User: Which surface does this minibinder cover on its target, a metal-sulfur cluster assembly factor from Actinomycetota?

Target: MTVVDQDDIREAMKQVDDPELGINVVDLGLLYEVRVDEGTGKVDLDMTLTSMGCPLTDQIIADVRKFVEPLDGVTAVDVNWVWDPPWGPDKMTDDGKLMMKVMGYG

Starting binder: NHNHHGRKMSYRRLMRIFRYLYELREAVKEEGLARFIGDIDELGDLVIFTDYDAAREVLASLMRQLRGESREIRRALREIRRLIA

The predicted pose of the binder on its target:
């Protein structure tokens, strides 16, 4: 069984957008942790939200499954919503900050 | 995103558009044209949600209204047009 590479998971997560902002969750800094059980291929994702956005968690979870479950070696993926540390703009990548500023949020 | 009319462009192309949008946004602020910031922000929103037809309309309007302005502004607008096309 092929062991799932964390970098492949993080790259796939760049296709998962926050449905309110249109920016991917990696650039928004919403993906806190990626854990892979190498024995089973189960993936656990610790994710947060910007707290002021619409809580469209079902759509985010559907996109996570769509883009992560097809990865070689992945048998399951779960999203665990976490609130500590609280999200803040300093969690964003430079690309995320640039997009937010242009769209009038920063 | 099924609410919009186009396919999502590549990340690299999207970020190049946004870098020019940022340059444009800063140039209009610096040059006393801050009244256009709302349109520039709308253009970014339309691009990220893949409403490229509306984005091209906003862009064309900006290009008409700003055609007499600095080379920095005109260049940014031309590059955004090329990347959205």

Advisor: It covers a hydrophobic helical patch, target L98, M99, V102 and M103, and the loop around G22, with acidic D17, D27 and D95 nearby. All structures and binding outcomes here are computed, not measured. Each mutant is compared with the parent sequence, the best design so far.

User: What does F18N+R19Y+D45E do to the binder?

Advisor: In binder helix 1, F18 covers the hydrophobic patch and R19 pairs with target D95; in helix 2, D45 grazes target M103. The mutant ranks worse. The binder docks differently, with N18 and Y19 against target W87 and E45 lacking a steady partner. Losing both nonpolar packing and a salt bridge may release the original arrangement.

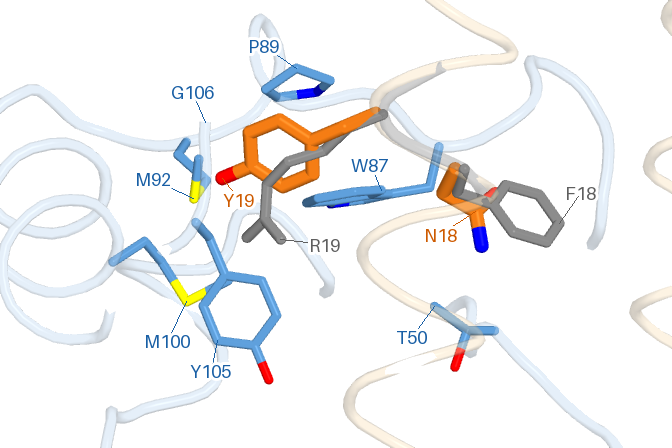
R19Y and F18N near target W87, P89 and Y105, with the old binder overlaid on the new pose (old side chains gray, new orange, target blue). In every panel, a dashed line is a polar contact in that particular model; only those that persist from model to model count as bonds in the text.

User: And Y22D alone?

Advisor: Binder Y22, in helix 1, lies against target L98, K101 and V102. Computed binding drops sharply, and no reliable complex emerges. Aspartate is probably too short and too charged to cover those carbon-rich side chains.

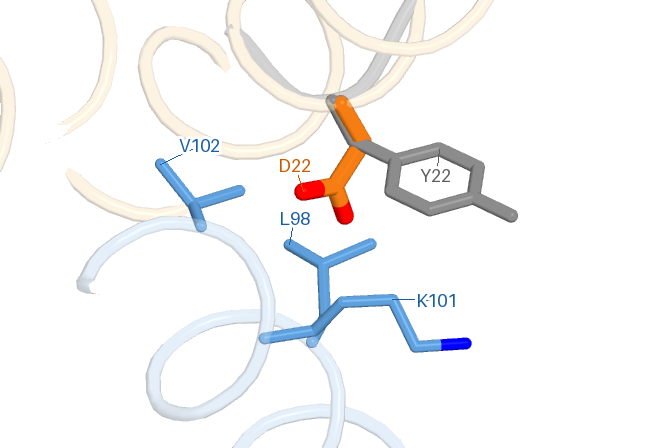
Y22D overlaid on the earlier pose, beside target L98, K101 and V102.

User: What about L21E+D45R+I48Y?

Advisor: Binder L21 touches target V102, D45 skims target M103, and I48 in helix 2 nestles against target G22, I23 and M103. This ranks far worse, with no trustworthy placement. Either new charge or the bulky ring could be responsible.

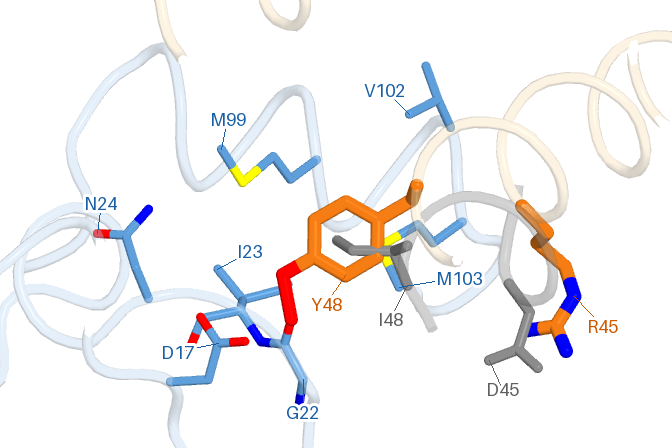
I48Y and D45R near target G22, I23 and M103.

User: How does K8R fare?

Advisor: K8, in a binder loop, forms a salt bridge with target D17. The swap is a predicted loss. Arginine keeps that bridge, so the contacts don't explain the result.

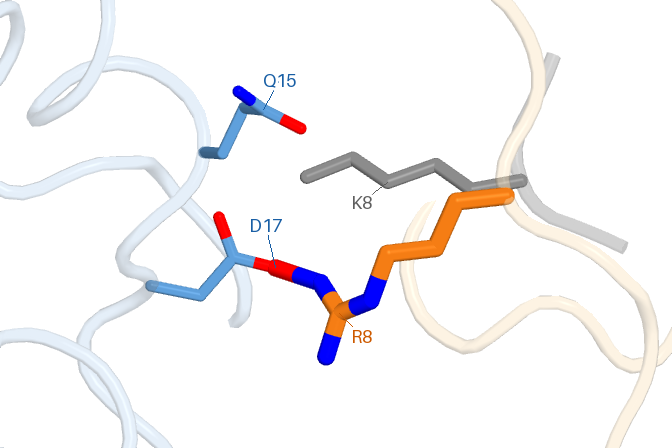
K8R beside target Q15 and D17.

User: And K8R+M15Q+R25M?

Advisor: Besides the bridging lysine, this replaces two helix 1 residues: M15, resting on target D95 and M99, and R25, brushing target K101, V102 and G104. The calculation strongly disfavors it and finds no dependable pose. A polar glutamine may suit target M99 poorly, though its effect isn't isolated.

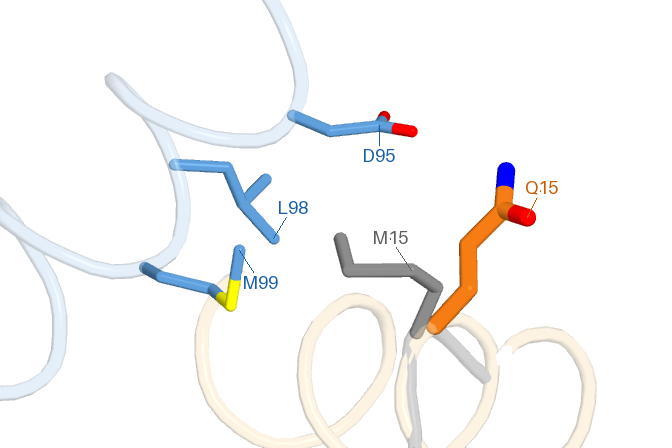
M15Q overlaid on the earlier pose, near target D95, L98 and M99.

User: What happens with D41A?

Advisor: Binder D41, in helix 2, sits against target V102, M103 and G104. The mutant is predicted to bind much more tightly and becomes the parent sequence. Alanine touches only target M103. The likely benefit is removing a carboxylate from nonpolar surroundings, where it would shed water without finding a compensating charge.

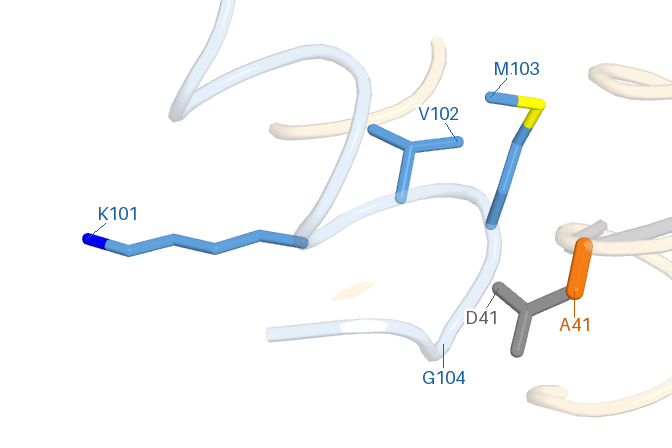
D41A beside target V102, M103 and G104.

User: What about F18W+G44A+I84L?

Advisor: Binder F18 now meets target M99, V102 and M103, G44 grazes target M103, and I84 in helix 4 has no steady partner. The predicted loss is large. W18 reaches the same residues and A44 makes only light contact, but the binder shifts, losing its R19 salt bridge and L21 packing. Added bulk may wedge the surfaces apart.

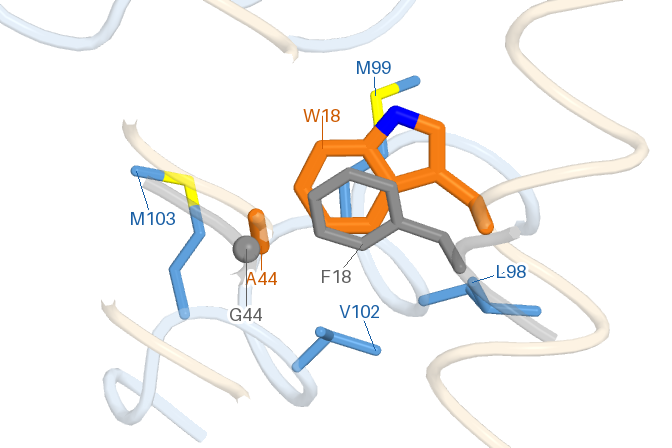
F18W and G44A near target M99, V102 and M103.

User: And Y11R+M15Y+Y22E?

Advisor: Binder Y11, in helix 1, hydrogen-bonds to target D27 and D95, while M15 and Y22 lie along the target helix. The mutant ranks far worse and has no convincing pose. Arginine might suit the acids, but glutamate at binder position 22 plausibly shares aspartate's problem.

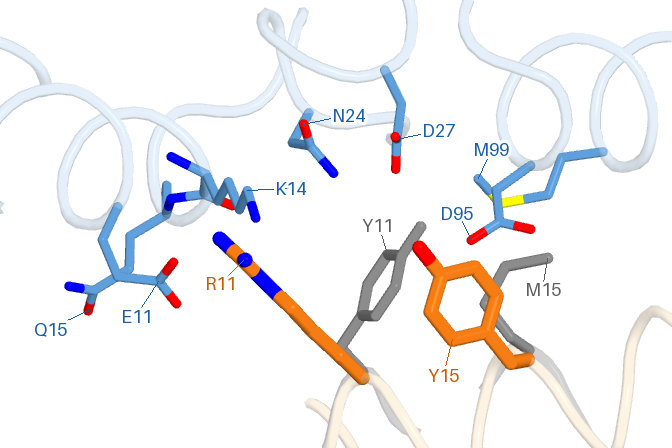
M15Y and Y11R overlaid on the earlier pose, near target D27, D95 and M99.

User: How does M15K+F18M+I48W compare?

Advisor: Between them, the three original side chains cover target M99, V102, M103 and neighboring residues. Computed binding falls steeply, leaving the placement uncertain. Tryptophan may crowd the target loop, although the other swaps could also disturb the packing.

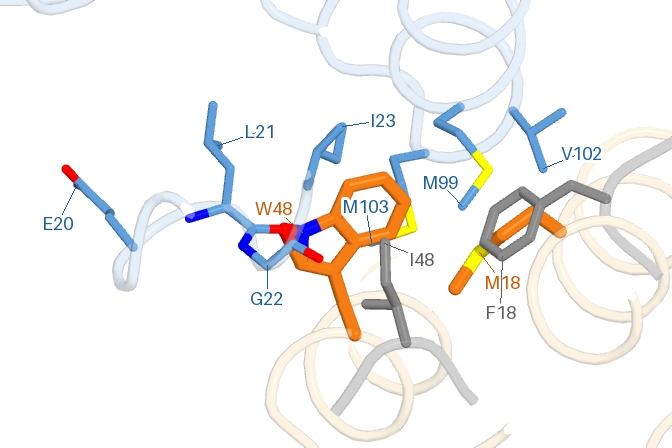
I48W and F18M near target G22, I23, M99 and M103.

User: What does D45K+F49H+Q65D do?

Advisor: Binder D45 skims target M103, F49 in helix 2 leans on target L21 and G22, and Q65 in helix 3 makes no lasting contact. The mutant ranks better, so all three swaps join the parent sequence. K45 lies against target M103 and Y105, and H49 hydrogen-bonds to the backbone of target E20. Either could help, even though binder R25 now approaches the like-charged target K101.

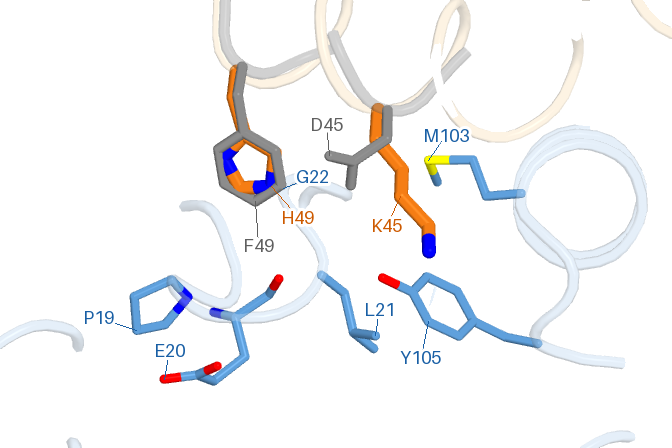
F49H and D45K near target E20, M103 and Y105.

User: And I48Q?

Advisor: Binder I48 contacts target G22, I23 and M103. The mutant is predicted to bind far more weakly. Glutamine hydrogen-bonds to the backbone of target G22 but gives up the other two contacts, and binder H49 loses its bond. A polar contact apparently cannot replace this hydrophobic fit.

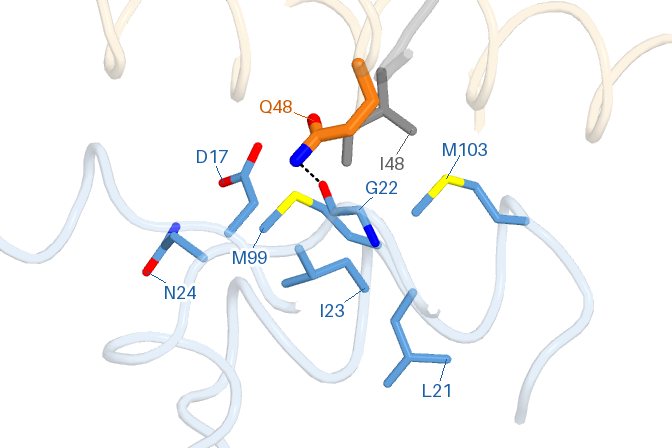
I48Q beside target G22, I23 and M103.

User: What about L21F+Y22D+G44L?

Advisor: Binder L21 and Y22 both touch target V102, and G44 lies just within reach of target M103. This is heavily disfavored by the calculation, with no credible docking. Y22D did similar damage alone, so little can be concluded about its companions.

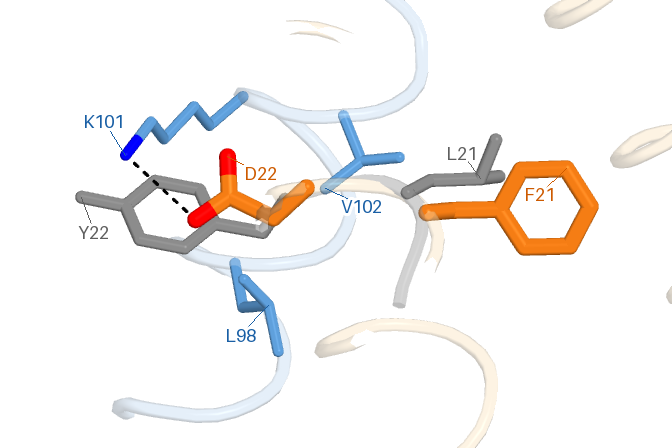
Y22D and L21F near target L98, K101 and V102.

User: How does K45S fare?

Advisor: Binder K45 rests on target M103 and Y105. Computed binding is essentially unchanged, and the parent sequence keeps lysine. Serine only grazes target M103, while binder H49 gains contact with target G22. The lysine's packing therefore seems dispensable.

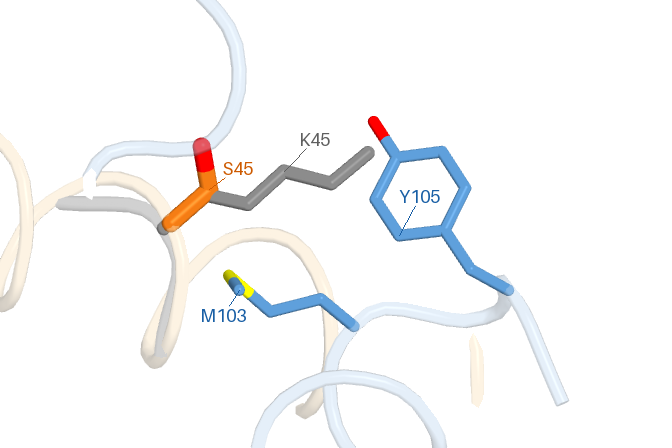
K45S beside target M103 and Y105.

User: And M15K+F18I+L21M?

Advisor: Binder M15 touches target D95 and M99, F18 spans the hydrophobic patch, and L21 meets target V102. The result is a predicted loss. Binder M21 keeps its contact and K15 bridges to target D95, but Y11 lets go of that acid and I18 misses target M103. The new salt bridge may simply displace a useful interaction.

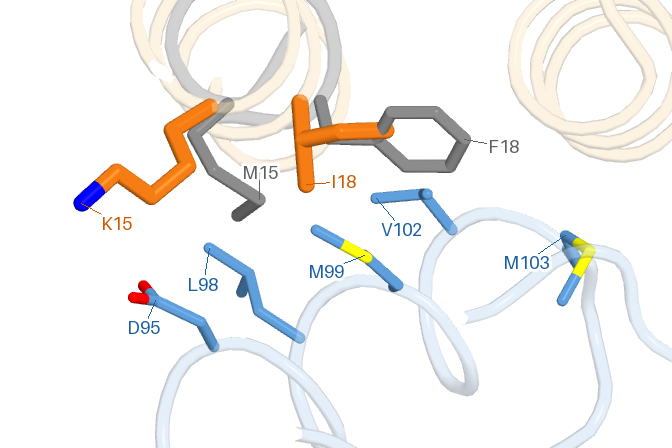
F18I and M15K near target D95, M99 and M103.

User: What does K8R do in the present parent sequence?

Advisor: Binder K8 still pairs with target D17. This time the mutant ranks about level, and lysine stays. Arginine retains the bridge, touches target Q15 and hydrogen-bonds to the backbone of target K14. Extra contacts evidently need not bring a predicted gain.

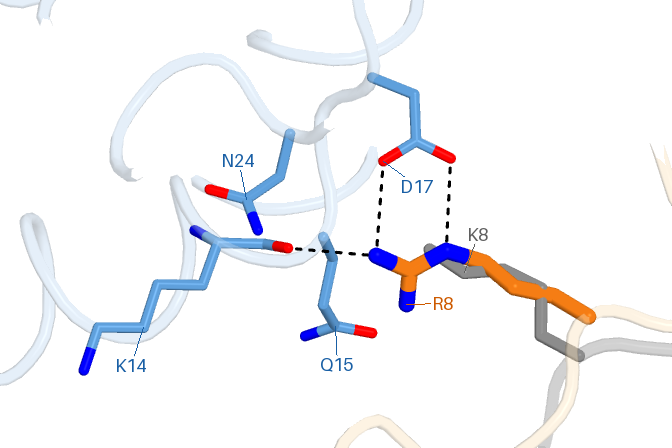
K8R near target K14, Q15 and D17.

User: What about Y11N+F18M+A41Y?

Advisor: Binder Y11 bonds to target D27 and D95, while F18 and A41 both touch target M103. Computed binding goes down. Binder Y41 covers target V102, M103 and G104, but N11 hardly reaches target D95, M18 misses target M103, and the R19 bridge disappears. Losing the helix 1 rings may outweigh the added coverage.

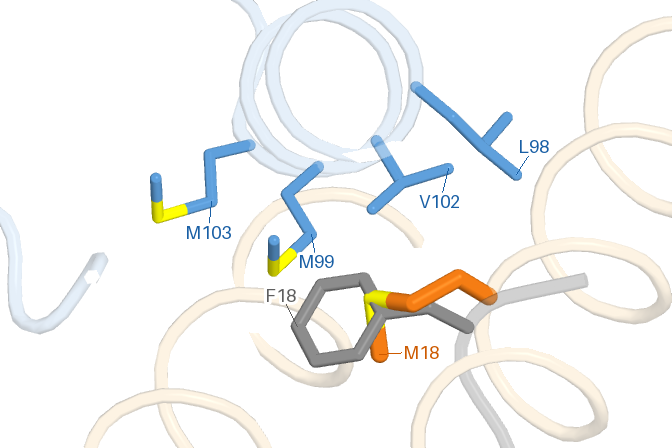
F18M beside target L98, M99, V102 and M103.

User: And F18L+L21F+Y22V?

Advisor: All three original binder residues converge on target V102. The mutant ranks far worse. Binder F21 retains that contact, but L18 misses target M103 and V22 only brushes target L98 and V102. The binder's R19 bridge and A41 contact also go. Hydrophobic character alone seems insufficient without the right reach and shape.

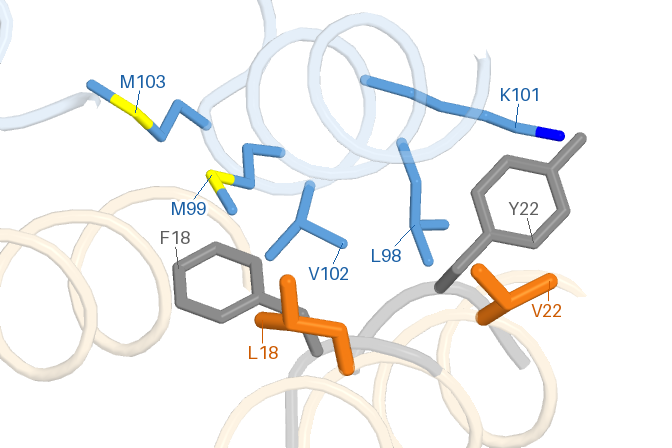
F18L and Y22V near target L98, K101, V102 and M103.

User: Which design ranks highest overall?

Advisor: The one carrying D41A+D45K+F49H+Q65D, which ranks far better than the start and has a confidently predicted interface.

Final binder: NHNHHGRKMSYRRLMRIFRYLYELREAVKEEGLARFIGDIAELGKLVIHTDYDAAREVLASLMRDLRGESREIRRALREIRRLIA

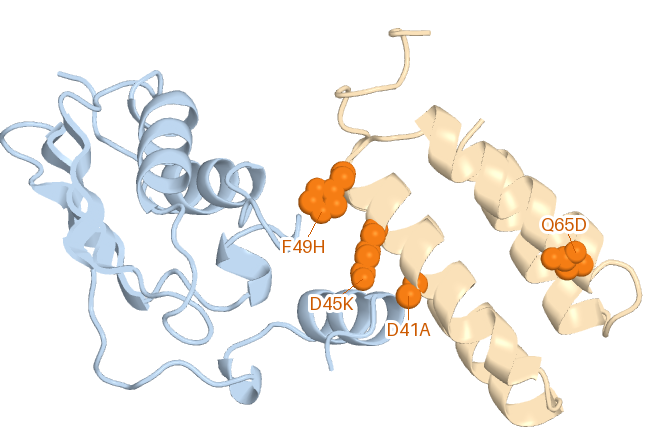
The final complex, with the target pale blue, the binder pale orange and side chains differing from the start as orange spheres.

User: So what does this target want from a binder?

Advisor: The predictions favor closely fitted nonpolar cover over target L98, M99, V102 and M103. Single swaps give the clearest support for tyrosine at binder position 22, isoleucine at 48 to span the target's loop and helix, and small, neutral alanine at 41. Binder F18, M15 and L21 complete that cover, though their evidence comes from combined swaps.

Around the edge, the favored design pairs binder K8 with target D17, Y11 with target D27 and D95, R19 with target D95, and H49 with the backbone of target E20. Binder position 45 accepts lysine or serine.

The calculations argue against acids at binder positions 22 and 41 and glutamine at 48. Less directly, they disfavor large rings at 48 and either shrinking or enlarging F18. In these models, a new hydrogen bond or salt bridge does not make up for lost packing at the center.